User: A lone phenylalanine stands out among the isoleucines of this site on a DUF2480 family protein from Bacteroidota.

The target is: MESIPNKIANSGLITIDLEDYYINGERMQLDIAPWLFEGIILKEKDFRQHVKDHNWSQYQDAYVSVHCSEDAIIPQWAYMLLSSALAPHANRVIYGNAEVLETVLMEEALQKADLSEYHDKRIILKGCGHLPIPPQAYMKMVSLLQPLAKSIMFGEACSTVPIYKKK

The starting minibinder is: SNEIYREIYEALQEFLKTTRDIPLLETALRHIRKIIAALAAAGDDPELERLAKEAEKRVEDKLAELRQ

Here is the predicted structure of the unmutated complex.
């Protein structure tokens, strides 16, 4: 027997690891609940004083999510002031909690991805990892790959769940 | 005492004069209802309870108008 077939060489099978698209860097949260009157109402004069006194340089080069942990009355201009104060410091500022931040970062990274190498390939989207990859990233990758891939599976090469197959 | 509820009520009244933002009005309504429930349970400030119920009605009417 001259050779044993090389399974890698015999397949258009490619594994994609969403952790390869994960944006590294410090994540920080800004919760404005402590700046509110009774944790309920934003008073403009008090809020502007808090913004003035806050140490904005702590967010340097961070990925920042801004939210309010209380069920409070917050006008939209308050979040605009926070976005303006963070802009010279943070790499990215979003409204929401930590899960929303990860969702936005992955959405942006995947939107920029060049996936042309996956044309007419059988894709395994890797099912395990160590980073907090949000469910939206898996859904987005399917949306991006389905127009061009031969098939999409989830898991590992030896144990897959079929998702999509081109007719 | 009810001094805190009166301060919250007054701050809400200032906010409600100008807002037309449905999510903010819904949040205000939840808080007004909590204040009404607390005042009713205490039973010691019927005037503030009446004022809070009037505010509740105004917010409900404003929401109904904006949702049409």
């Amino acid at each position: 027997m001259e050779s044993i077939p090389n399974k890698i060489a015999n397949s258009g099978l490619i594994t994609i690891d969403l952790e390869d698209y994960y944006i590294n860097g410090e994540r920080m949260q800004l919760d404005i609940a402590p700046w509110l009157f009774e944790g309920i109402i934003l008073k403009e004069k008090d809020f502007r004083q808090h913004v003035k006194d806050h140490n904005w340089s702590q967010y340097q080069d961070a990925y920042v999510s801004v939210h309010c942990s209380e069920d409070a009355i917050i006008p939209q201009w308050a979040y605009m002031l926070l976005s303006s104060a963070l802009a010279p410091h943070a790499n990215r500022v979003i409204y929401g909690n930590a899960e929303v931040l990860e969702t936005v970062l992955m959405e942006e990274a995947l939107q920029k991805a060049d996936l042309s190498e996956y044309h007419d390939k059988r894709i395994i989207l890797k099912g395990c990892g160590h980073l907090p990859i949000p469910p939206q990233a898996y859904m987005k990758m399917v949306s991006l790959l389905q127009p061009l891939a031969k098939s999409i599976m989830f898991g590992e090469a030896c144990s897959t769940v079929p998702i999509y197959k081109k007719k | 005492s009810n001094e805190i509820y009166r301060e919250i009520y007054e701050a809400l009244q200032e906010f409600l004069k100008t807002t037309r933002d449905i999510p903010l009005l819904e949040t205000a309504l939840r808080h007004i209802r909590k204040i009404i429930a607390a005042l009713a349970a205490a039973g010691d400030d019927p005037e503030l309870e009446r004022l809070a119920k009037e505010a509740e009605k105004r917010v409900e009417d404003k929401l109904a108008e904006l949702r049409q």

How do they meet?

Reply: Two binder helices lie against the target's loops, around Phe37 to Ile41 and Asp71 to Ile74. All structures and outcomes here are computed, with no experimental check.

User: The binder's Ala11 touches target Ile41, and its Ala28 touches Ile73. What do A11E and A28S do together?

Reply: This mutant scores far below the starting design and has no reliable pose. Both swaps put polar groups against hydrophobic side chains, a likely cost, though their effects cannot be separated.

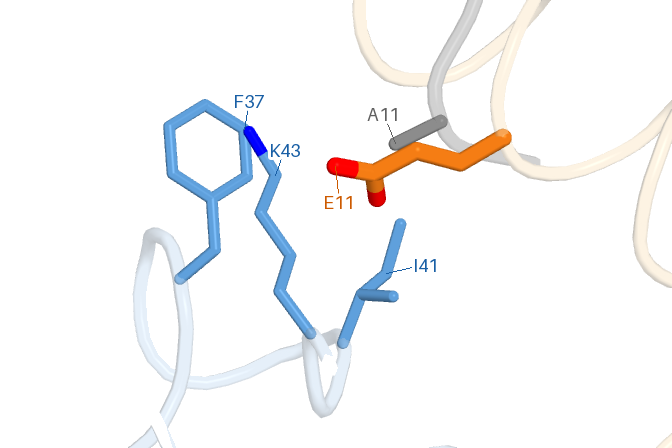
A11E overlaid on the earlier pose near Phe37, Ile41 and Lys43, with the old side chain gray, the new one orange and target residues blue. Throughout, dashed lines are the polar contacts of just the one model drawn; a bond that most other predictions lack is treated as absent in the text.

User: What about T27V, where the binder's threonine rests on target Asp71, Ala72 and Ile73?

Reply: It scores about level with the start. Valine, similar in shape, keeps all three contacts, suggesting that the hydroxyl is dispensable.

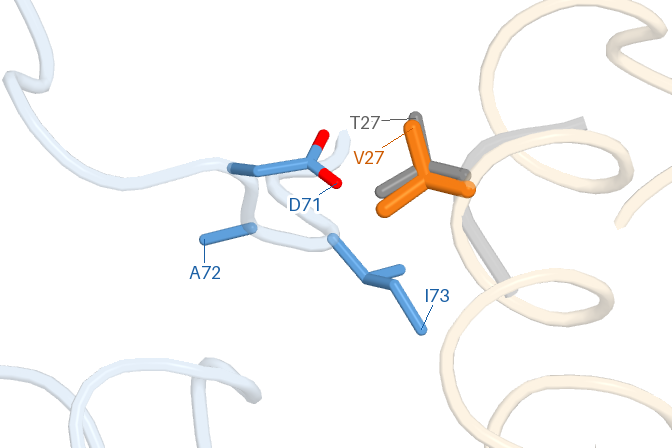
T27V beside target Asp71, Ala72 and Ile73.

User: Binder Lys34 has no steady contact with the target. Does K34I matter?

Reply: The calculation is indifferent to it. Isoleucine makes no lasting contact either, which probably explains why. Elsewhere, binder Glu7 gains a salt bridge to target Lys43, and binder Ile8 leaves Glu38.

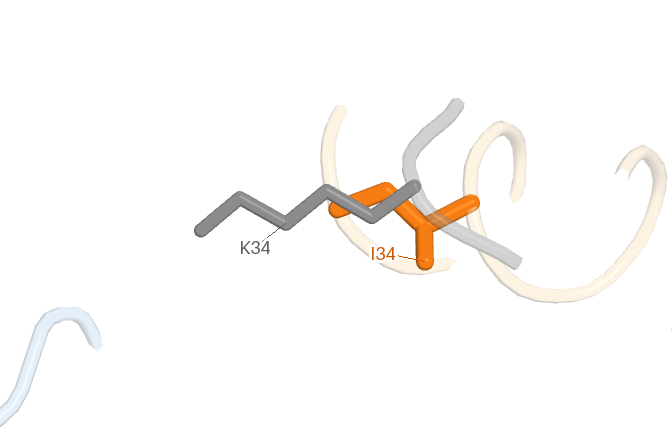
K34I, with no target residue close enough to draw.

User: Binder Ile8 sits on target Phe37 and Glu38, while Arg30 forms a salt bridge with target Asp71. How do I8M and R30E fare?

Reply: The pair is expected to hurt badly, and the binder's placement becomes uncertain. Methionine may fit less well than branched isoleucine, and glutamate may repel Asp71; either could be responsible.

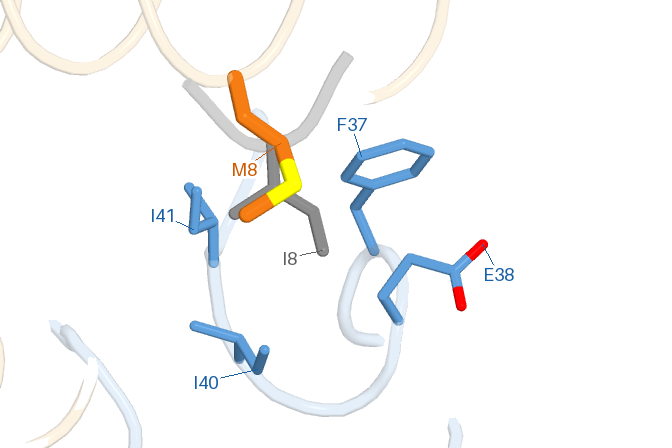
I8M overlaid on the earlier pose, with target Phe37, Glu38, Ile40 and Ile41.

User: And I8T alone, at that same contact with Phe37 and Glu38?

Reply: The calculation strongly disfavors it and finds no dependable pose. Threonine keeps the branching but is smaller and polar, so this spot probably needs isoleucine's hydrophobic bulk.

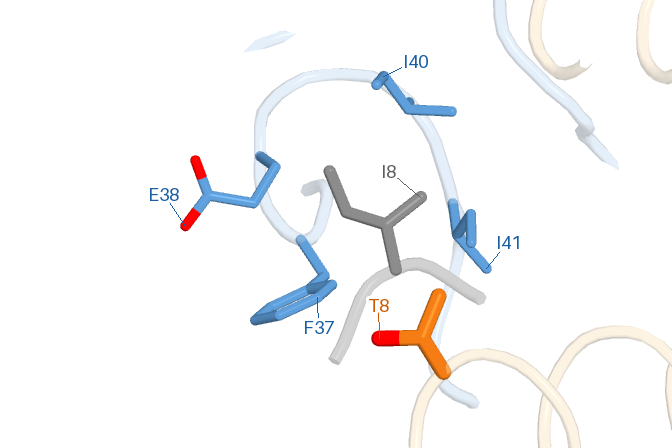
I8T overlaid on the earlier pose, with target Phe37, Glu38, Ile40 and Ile41.

User: Binder Leu24 leans on target Ile74. What happens with L24D?

Reply: It scores below the start, with no trustworthy pose. A carboxylate is probably a poor neighbor for this nonpolar stretch of the target.

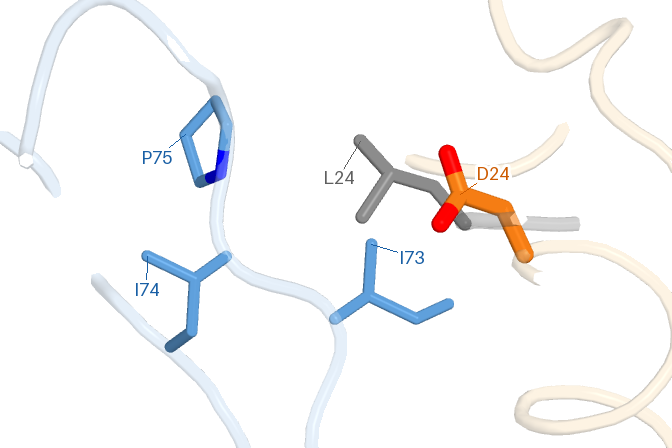
L24D near target Ile73, Ile74 and Pro75.

User: How about R30Q, at the binder's salt bridge to Asp71?

Reply: Little change is expected. Glutamine only grazes Asp71, and binder Ile8 and Thr27 lose Glu38 and Ile73, respectively. Meanwhile, binder Ile4 reaches Phe37, Glu7 pairs with Lys43, and Asp21 hydrogen-bonds to Gln76. The Arg30 bridge seems expendable, or these gains offset its loss.

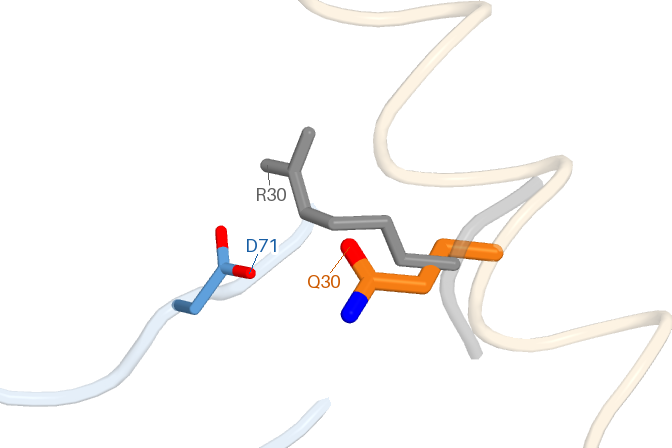
R30Q beside target Asp71.

User: Binder His31 lies against target Ile40 and hydrogen-bonds to the backbone of Asp71. What does H31E do?

Reply: This mutant falls far below the start in score, and no clear pose emerges. Glutamate lacks the ring that covers Ile40 and brings negative charge near Asp71, both plausible penalties.

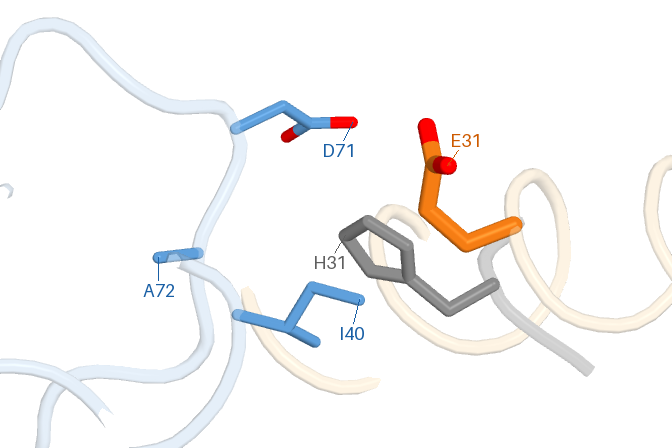
H31E overlaid on the earlier pose, with target Ile40, Asp71 and Ala72.

User: And L12N, where the binder's leucine meets target Ile41?

Reply: It is heavily disfavored by the calculation, which cannot place the binder with confidence. A polar amide probably makes a poor substitute for leucine against Ile41.

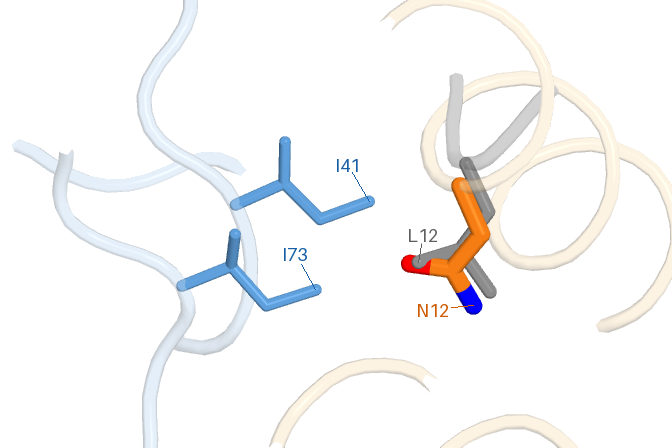
L12N overlaid on the earlier pose, with target Ile41 and Ile73.

User: Binder Glu7 touches target Phe37. What comes of E7P?

Reply: It is expected to make little difference. Proline still touches Phe37, and binder Ala11 joins it, while Ile4 loses Glu38 and Ala28 loses Ile73. Proline often disrupts helices, but may be tolerated this near the start of one.

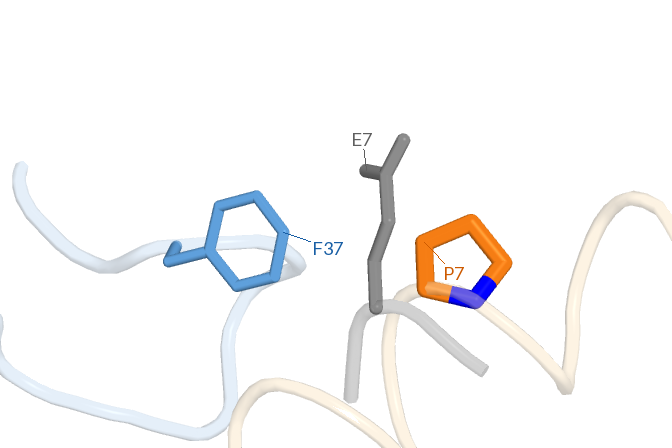
E7P against target Phe37.

User: Binder Ile4 rests on target Glu38. How does I4A compare?

Reply: It scores far above the start and becomes the best design so far. Alanine touches both Phe37 and Glu38, so a smaller side chain may let the helix settle closer. Binder Glu7 also pairs with Lys43 and Ile8 leaves Glu38, but both shifts occur in neutral mutants too.

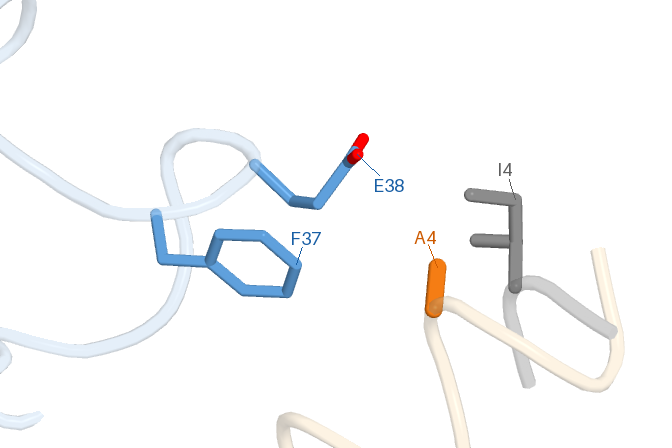
I4A beside target Phe37 and Glu38.

User: With Ala4 in place, what about D21E? That aspartate, in a binder loop, just brushes target Gln76.

Reply: The swap is expected to hurt considerably. Glutamate also only brushes Gln76. Binder Ile8 regains Glu38, but Ala4 loses Phe37 and Glu38, and Ala28 loses Ile73. Perhaps the longer side chain alters the loop and shifts the helices; the local contact does not explain the drop.

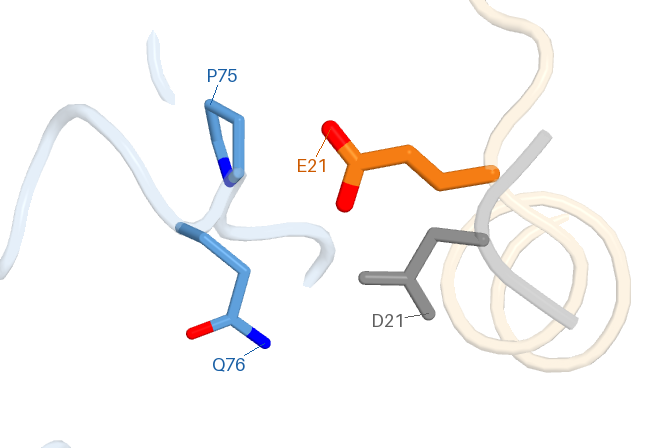
D21E near target Pro75 and Gln76.

User: Binder Lys53, on the third helix, has no lasting target contact. What does K53R change?

Reply: It scores about the same as the best design so far. Arginine keeps the charge and likewise makes no steady contact, so the target probably sees no difference.

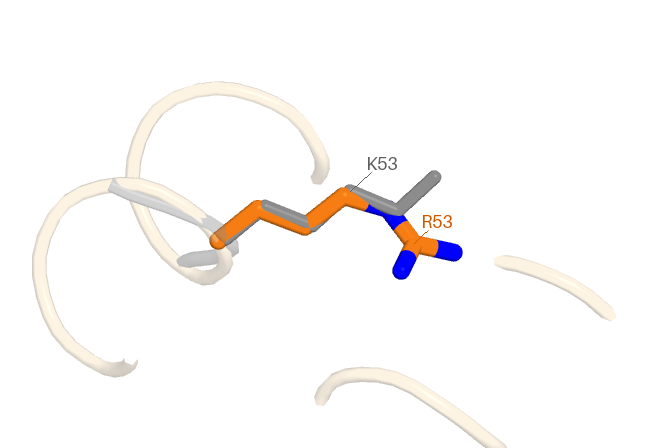
K53R, with no target residue near enough to show.

User: Binder Leu24 now lies against target Ile73, Ile74 and Pro75. How does L24P do?

Reply: The calculation favors it, and it joins Ala4 in the best design so far. Proline only skims Ile73 and Ile74, while binder Asp21 settles against Gln76. Unlike aspartate at this position, proline is uncharged, and it may stiffen the start of the second helix in a useful shape.

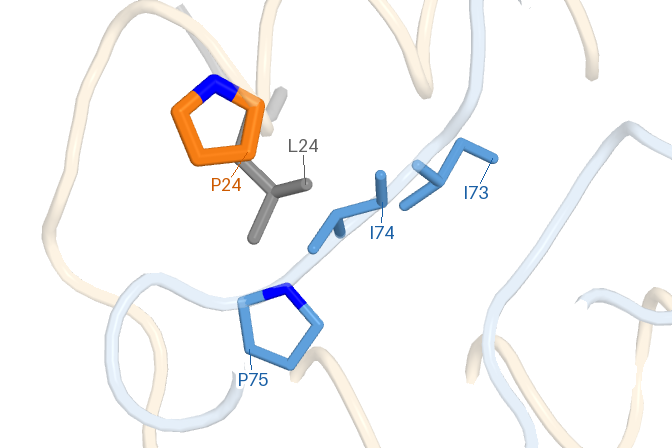
L24P near target Ile73, Ile74 and Pro75.

User: What about D21T with T27V? Binder Asp21 touches Gln76, and Thr27 touches Asp71, Ala72 and Ile73.

Reply: This mutant scores far below the best design so far and lacks a convincing pose. T27V was neutral in the starting design, so suspicion falls on D21T, though it is not tested alone. With D21E, this suggests that the loop depends on aspartate's particular geometry.

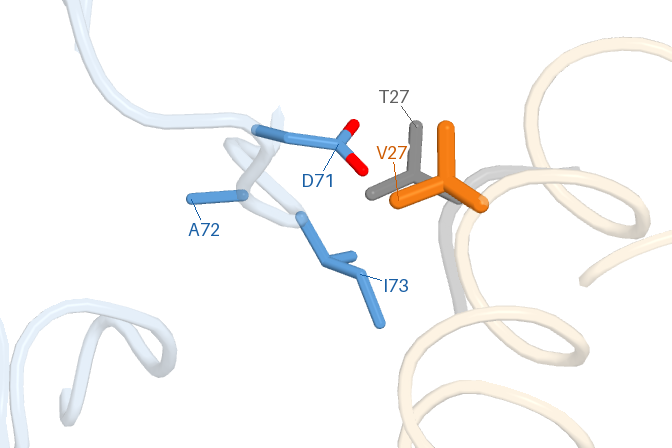
T27V, from the mutant also carrying D21T, near target Asp71, Ala72 and Ile73.

User: And T27V with A52F? Thr27 has those same neighbors, and binder Ala52 has no steady target contact.

Reply: Together they are expected to help, and both enter the best design so far. Val27 keeps threonine's contacts, and Phe52 makes no lasting contact with the target. The interface does not explain the gain. Phenylalanine might improve packing within the binder, but neither swap can be credited alone.

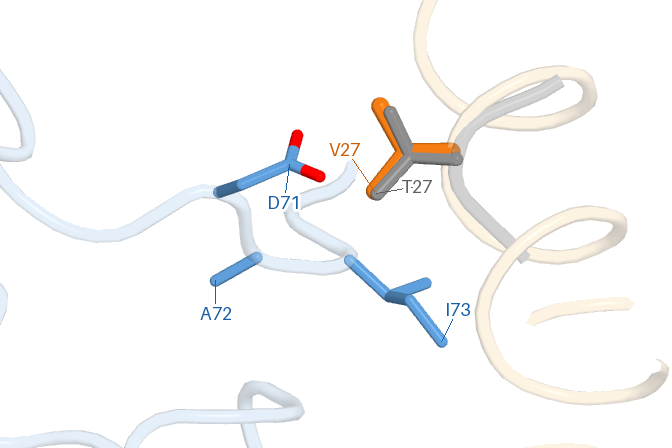
T27V, from the mutant also carrying A52F, against target Asp71, Ala72 and Ile73.

User: Which design is best overall?

Reply: The one carrying I4A, L24P, T27V and A52F, which scores far above the start and has a confidently predicted interface.

Its sequence is: SNEAYREIYEALQEFLKTTRDIPPLEVALRHIRKIIAALAAAGDDPELERLFKEAEKRVEDKLAELRQ

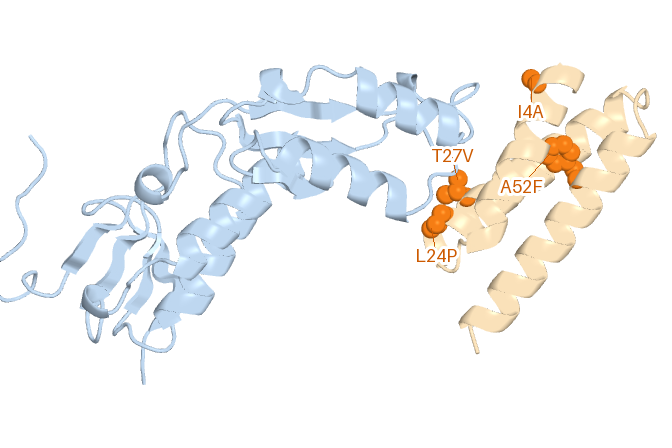
The final complex, with the target pale blue, the binder pale orange and the changed side chains as orange spheres.

User: What does this target want from a binder?

Reply: The predictions favor nonpolar cover for the target's Phe37, Ile40, Ile41 and Ile73. On the binder's first helix, that means small alanine at position 4, isoleucine at 8 and leucine at 12, with Ala11 and Phe15 completing the surface. On the second, they favor proline at 24, threonine or valine at 27, and His31, which touches Ile40 and Ile73 and hydrogen-bonds to Asp71's backbone. Ala28 also rests on Ile73, and the loop between the helices does best with Asp21 beside Gln76.

The salt bridges from binder Glu7 and Arg30 look optional. The predictions argue against small polar side chains at 8 and 12, acidic ones at 24 and 31, replacing Asp21, and making 11 and 28 polar together.